Designing a nanobody against a NifX-family protein

The target is a predicted Fe-Mo cluster-binding protein of the NifX family, from Eubacteriales. The modelled site spans a helical face, the strands beside it and nearby loops.

The target's sequence is: MIIAVTYDNGMINQHFGKTQYMKIYETDESGEIQKVHLESMGKHSHHGIAGYIKEIGVDTLICGGLGQGAVDSLEAAGITIYGGNTGNCDSAVIKFLHGEMKQNSQANCNHHHHHDS

The starting binder is a nanobody of 124 residues: QVQLVESGGGLVQPGGSLRLSCVASGFTFSRNTTLVFGWFRQAPGKEREGLSLIMTGVYELTSYSDSVKGRFTISRDNAKNTVYLQMNSLKPEDTAVYYCVALQITDDDPNRYWGQGTQVTVSS

Backbone model:
């Protein structure tokens, strides 16, 4: 399994489209982490990010907030989304691997604000 | 030099209890270091089985395999750098070598450290 986390200096990046790095975790069949590295997103945008991480073999994305366009692109690429997370990247992956993280593919962009008045 | 030293194994009757200890030393920490402790066991002729893990700090997590959930409890004493496995309601099927394991994650491939193992035998 190959898991990507949106990365900001050890923490989960809350801005998917602006993510410069993903932290990539590769597990064996038992779910044990075998390889870890930081992957540069380079010049990719929201849709470019999904295509790129699919090319490197990512199965699962753990992230904070993301827009509906990003959700659509990731789902079209066959990537499972665990959104709405904060905190440390490594800890989030450990929680995920031990079945303690709920899947969430809901977009959390600011399409509607109750405070615009 | 990272070291994990298990103790507390031995012979116990079915239904009994044992408490395993794992004293950890020699870890070097950086800002991006995440450290997770766990217990594994391996019975003769079987694959190594993960039993439990503990992760402390900003995010706290304890986890158990279905085979031990409700009978085994993992805990940690940070002041003593010691991780415990309290094993209750022991069964002959729990007979195995028990290993303390530490996973140290940085921005590169993780380091995994194993103790020498301690034998637990559940028999009349």

Numbering runs sequentially along each chain and follows no antibody scheme. Every structure here is computed, and every verdict on binding is a prediction drawn from a modelled interface rather than a measurement.

At the outset, the binder's CDR2 lies against the target's helix around Ser91, Ile94 and His98, while CDR1 meets target Asn88 and Asp90. CDR3 reaches target Lys23 and the stretch from Glu32 to Leu38. Each mutant carries replacements in the binder and is compared with the baseline, the best design so far.

What does Asp109Ser do in CDR3? It is predicted to bind better and becomes the baseline. Aspartate rests against target Lys35 and hydrogen-bonds to the backbone of target Val36, which serine only grazes. However, binder Ile105 gains contact with target Val36, and binder Asp107 settles against target Tyr7. The smaller residue may let the rest of the loop fit more closely.

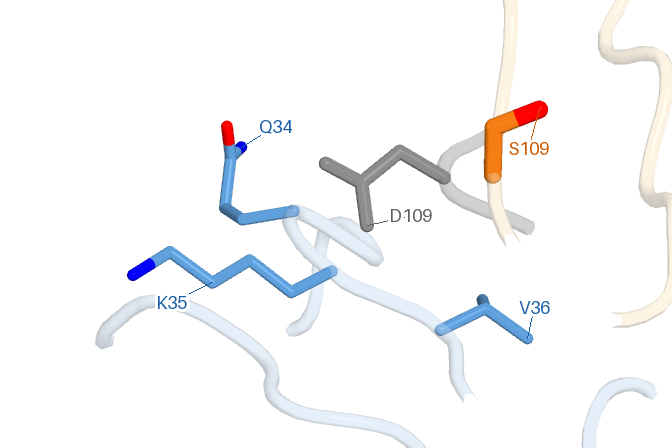
Asp109Ser is shown with the old side chain in gray, the new one in orange, and target Gln34, Lys35 and Val36 in blue. Only one of the repeated predictions is pictured each time, with dashes for its possible hydrogen bonds; some don't hold up in repeat predictions, and the text doesn't count them.

How does Thr34Tyr fare together with Pro110Thr? The pair is predicted to be strongly deleterious and is dropped. In the baseline, Thr34 in CDR1 hydrogen-bonds to target Asp90, and Pro110 in CDR3 lies along target residues 33 to 36. The mutant cannot be placed reliably, so neither replacement can be singled out.

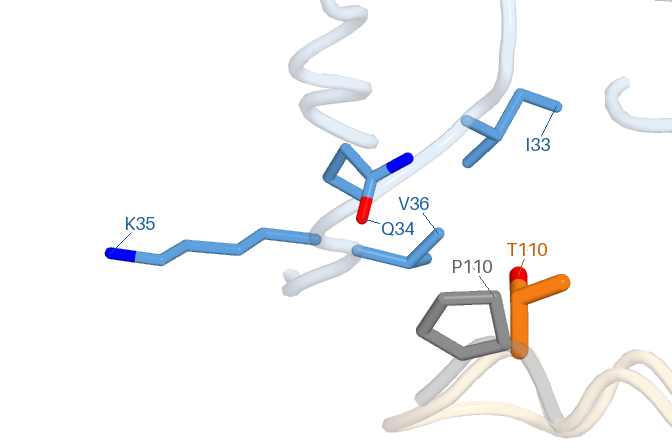
Pro110Thr is overlaid on the baseline pose beside target Ile33, Gln34, Lys35 and Val36.

What follows from Thr106Glu in CDR3? This mutant is predicted to bind far worse, so threonine stays. The backbone hydrogen bond to target Lys23 survives, but binder Asn32 loses its hydrogen bond to target Tyr7, and binder Asp107 loses its packing with target Tyr7 and Leu38. A longer, charged side chain beside two aspartates may unsettle the loop.

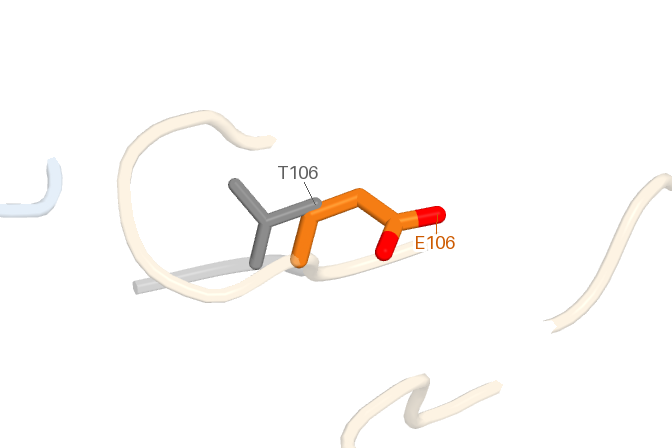
Thr106Glu is shown with no target residue near enough to draw.

What is the effect of Arg112Tyr, also in CDR3? It is predicted to stabilize the complex and joins the baseline. Arginine's salt bridge with target Glu32 disappears, but tyrosine still hydrogen-bonds to the backbone of target Ile33 and also leans against that residue. Nonpolar contact here may be worth more than the charge pair.

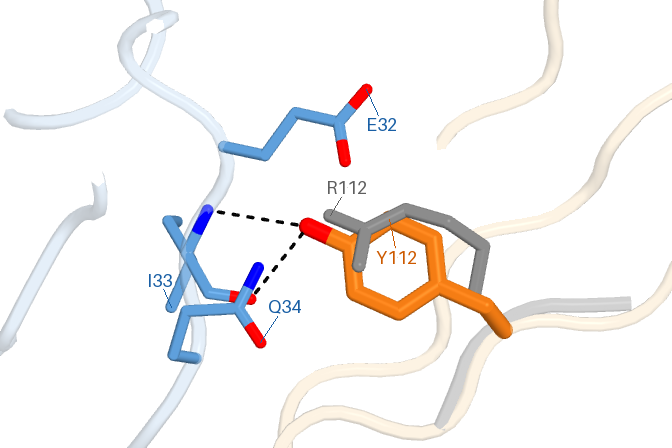
Arg112Tyr appears with target Glu32, Ile33 and Gln34.

What happens with Pro110Ala? It is predicted to be neutral, and proline stays. Proline touches target Ile33, Gln34, Lys35 and Val36, whereas alanine reaches only the first of these. The ring's wider contact seems dispensable.

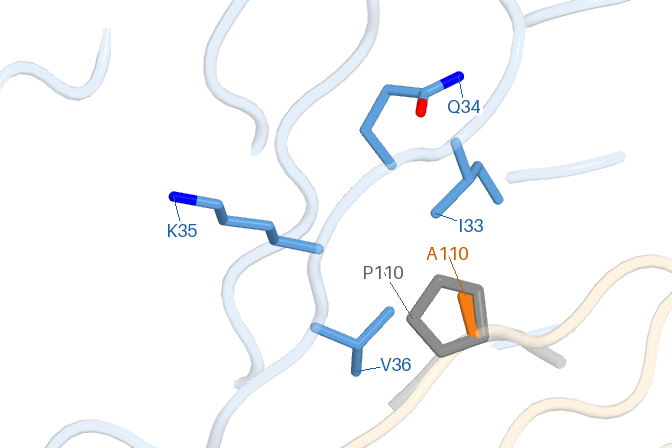
Pro110Ala is drawn beside target Ile33, Gln34, Lys35 and Val36.

What if Tyr59Phe in CDR2 and Tyr112Phe in CDR3 each remove a hydroxyl? Together they are predicted to destabilize the complex greatly and are discarded. Binder residue 59 shifts from target Ser91 to Lys95, Phe112 keeps no lasting contact, and binder Asn32 loses a hydrogen bond to target Asn9. Losing Tyr112's bond to the backbone of target Ile33 is a plausible cause, though the pair does not isolate it.

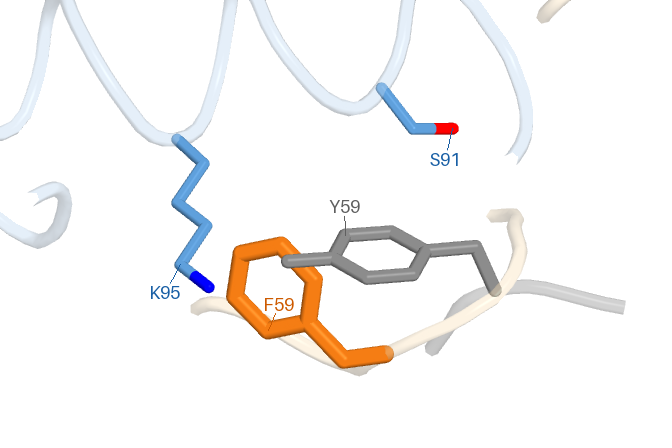
Tyr59Phe appears with target Ser91 and Lys95.

How do Leu53Asn and Tyr59Asp act together in CDR2? Predicted binding is about the same, and the baseline stands. Leucine touches target Ile94 and His98; asparagine gives up the former but hydrogen-bonds to the latter. Binder residue 59 lets go of target Ser91, while binder Ser63 gains contact with target His98. These gains and losses may cancel.

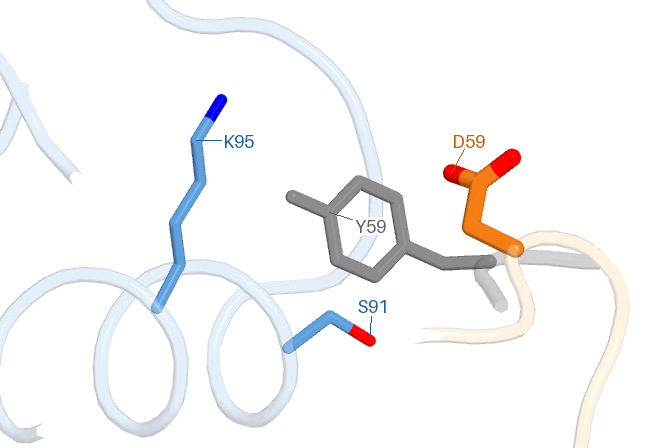
Tyr59Asp is shown near target Ser91 and Lys95.

What comes of Thr34Arg in CDR1 with Met55His in CDR2? The mutant is predicted to bind far worse and is set aside. The baseline's threonine bonds to target Asp90, and its methionine covers target Ser91 and Ile94. Crowding or poorer nonpolar contact could be responsible, but there is no trustworthy model of the mutant complex to decide.

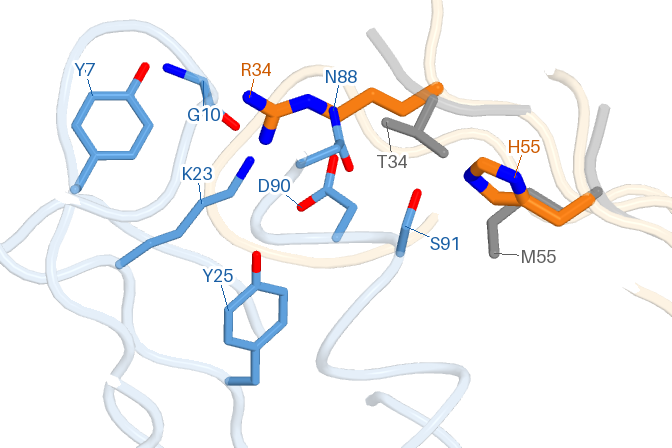
Thr34Arg and Met55His are overlaid on the baseline pose, with target residues including Lys23, Tyr25, Asn88, Asp90 and Ser91.

How does Asp108Asn affect CDR3? The prediction is neutral, so aspartate remains. It only brushes target Val36 and His37, and asparagine brushes just the valine. The charge probably matters little at this fringe of the interface.

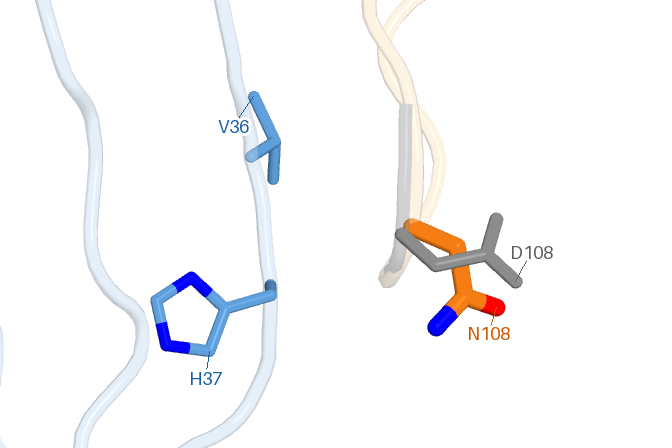
Asp108Asn appears beside target Val36 and His37.

What does Thr34Lys do alone? It is predicted to be strongly deleterious and is not kept. Lysine might seem a natural partner for target Asp90, yet no dependable binding geometry emerges. Together with the tyrosine and arginine mutants, this suggests that the position suits a compact hydrogen-bonding residue and has little room for more.

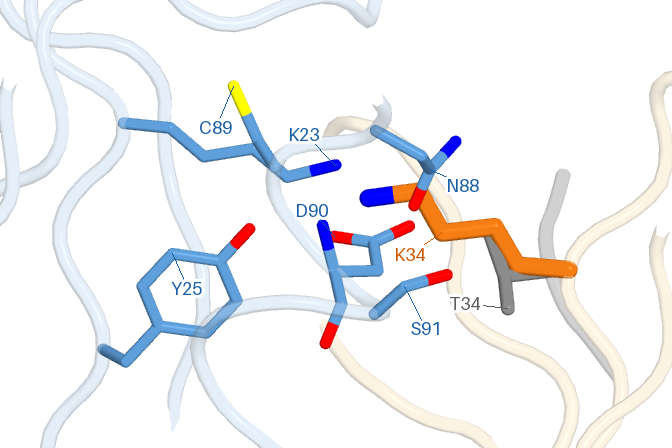
Thr34Lys is overlaid on the baseline pose among target residues including Lys23, Tyr25, Asn88 and Asp90.

What about Asp107Ile in CDR3? It is predicted to bind about as well, leaving the baseline unchanged. Aspartate forms a salt bridge with target Lys23, hydrogen-bonds to target Tyr7 and touches target Leu38, while isoleucine makes only glancing contacts. The contacts do not explain why so little changes.

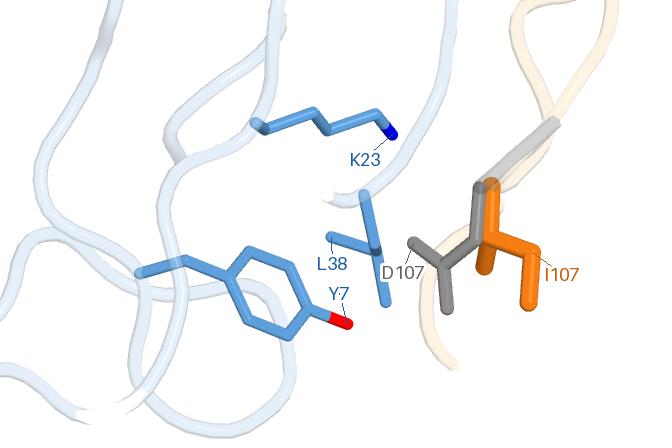
Asp107Ile is drawn with target Tyr7, Lys23 and Leu38.

How does Leu53Gly in CDR2 combine with Ile105Glu in CDR3? The pair is predicted to destabilize the complex severely and is dropped. Both original side chains meet target Ile94, and Ile105 also touches target Val36 and Asp90. The mutant's placement is uncertain, but glycine removes nonpolar surface and glutamate would bring a negative charge near target Asp90. Either could contribute.

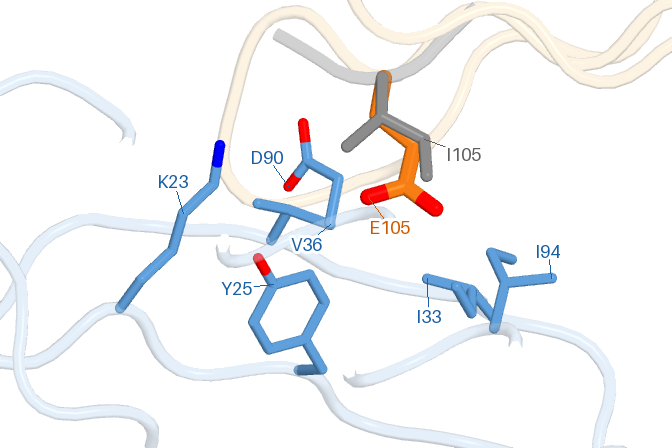
Ile105Glu is overlaid on the baseline pose, with target residues including Ile33, Val36, Asp90 and Ile94.

What happens when Tyr59Asp is paired with Leu61Phe in CDR2? The combination is predicted to be beneficial, and both enter the baseline. Aspartate keeps tyrosine's contact with target Ser91. Where leucine meets only target Ile94, phenylalanine also reaches target Lys95, His98 and Glu100. The ring's broader coverage of the helix is a likely explanation, although neither replacement is tested alone.

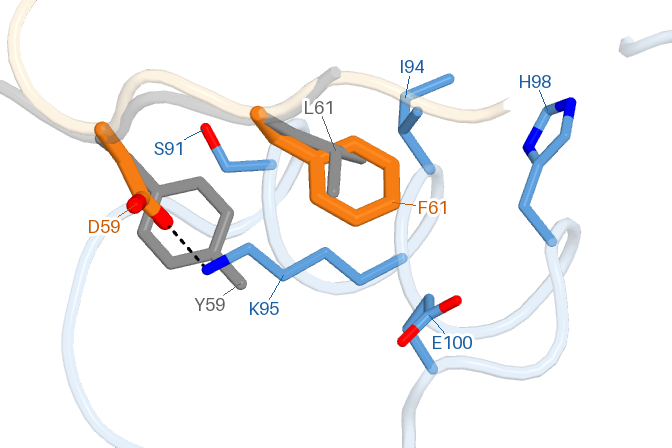
Tyr59Asp and Leu61Phe appear with target Ser91, Ile94, Lys95, His98 and Glu100.

What do Asn32His in CDR1 and Asp108Glu in CDR3 bring? They are predicted to be neutral together and are not adopted. Like asparagine, histidine hydrogen-bonds to target Tyr7 and Asn9, now through the latter's backbone. Contact with target Gly10 is lost, as is binder Arg31's bond to target Asn9, while glutamate skims target Val36. Enough of the polar network apparently survives.

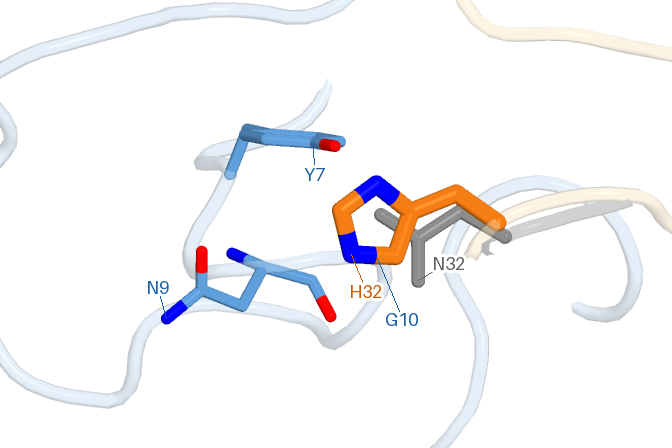
Asn32His is shown with target Tyr7, Asn9 and Gly10.

How does Asp59Asn in CDR2 fare with Leu103Ile in CDR3? This mutant is predicted to bind far worse and is discarded. Asparagine leaves target Ser91 for Gly87 and Asn88, bonding to the latter's backbone, and isoleucine loses leucine's faint touch on target Ile33. Binder Leu53, Phe61 and Asp107 lose packing with target Ile94, Glu100 and Tyr7, respectively. One or both of these conservative replacements may shift the wider interface.

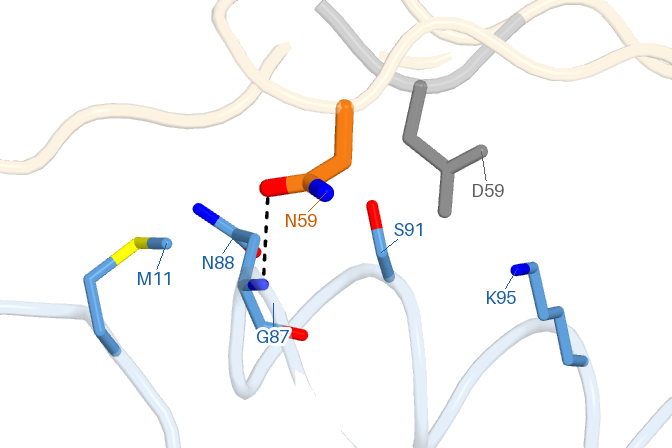
Asp59Asn appears with target residues including Gly87, Asn88 and Ser91.

What results from Val58Pro in CDR2 with Asp108Glu? Predicted stability is essentially unchanged, and the baseline holds. Neither valine nor proline consistently meets the target, and glutamate again just grazes target Val36. Both positions seem peripheral, although binder Asp59 loses contact with target Ser91.

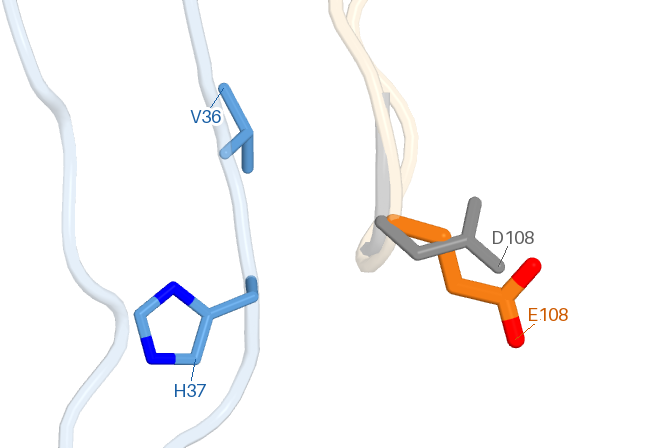
Asp108Glu is drawn beside target Val36 and His37.

What does Pro110Val do in CDR3? It is predicted to be neutral, so proline is retained. Valine covers the same target stretch from Ile33 to Val36, though binder Ile105 loses contact with target Ile94. As with alanine, a small nonpolar side chain appears sufficient.

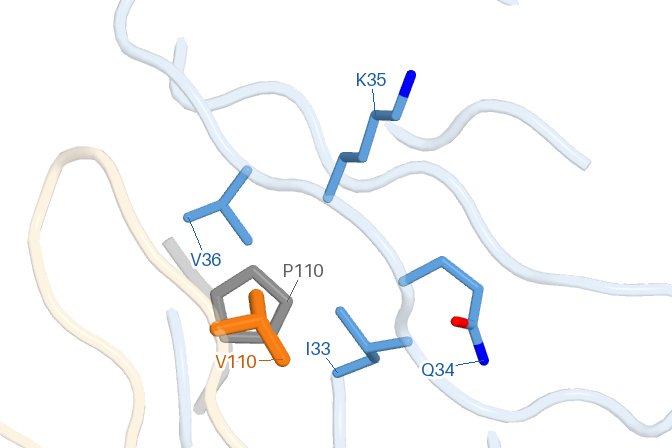
Pro110Val appears with target Ile33, Gln34, Lys35 and Val36.

The best design overall carries Tyr59Asp, Leu61Phe, Asp109Ser and Arg112Tyr, and is predicted to bind far better than the starting nanobody. Its sequence is: QVQLVESGGGLVQPGGSLRLSCVASGFTFSRNTTLVFGWFRQAPGKEREGLSLIMTGVDEFTSYSDSVKGRFTISRDNAKNTVYLQMNSLKPEDTAVYYCVALQITDDSPNYYWGQGTQVTVSS

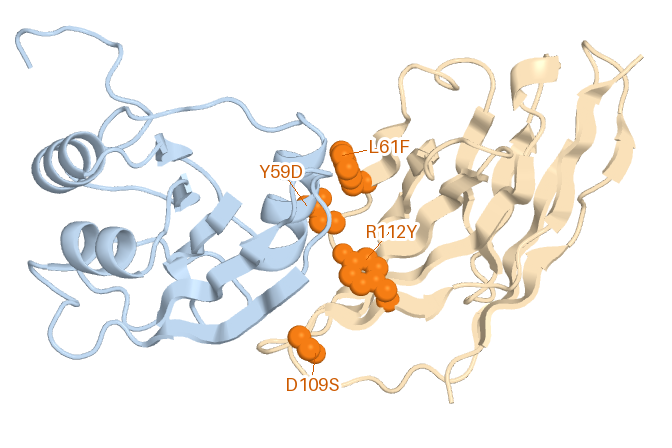
The final complex shows the target in pale blue and the binder in pale orange, with side chains that differ from the start as orange spheres.

Against this target, the predictions favor nonpolar coverage of the helix around Ile94, supplied by binder Val36, Leu53, Met55, Phe61 and Ile105. They also favor a compact threonine at binder position 34, bonding to target Asn88 and Asp90, and a tyrosine at 112 that offers target Ile33 both a ring and a hydroxyl. Binder position 32 suits a hydrogen-bonding side chain facing target Tyr7 and Asn9, and serine is preferred to aspartate at binder position 109.

Elsewhere in the binder, position 110 accepts small nonpolar residues, and 58, 107 and 108 tolerate the replacements tried. The predictions argue against long or bulky side chains at 34 and glutamate at 106. On the evidence of pairs only, they also disfavor glycine at 53 with glutamate at 105, phenylalanine at both 59 and 112, and asparagine at 59 with isoleucine at 103.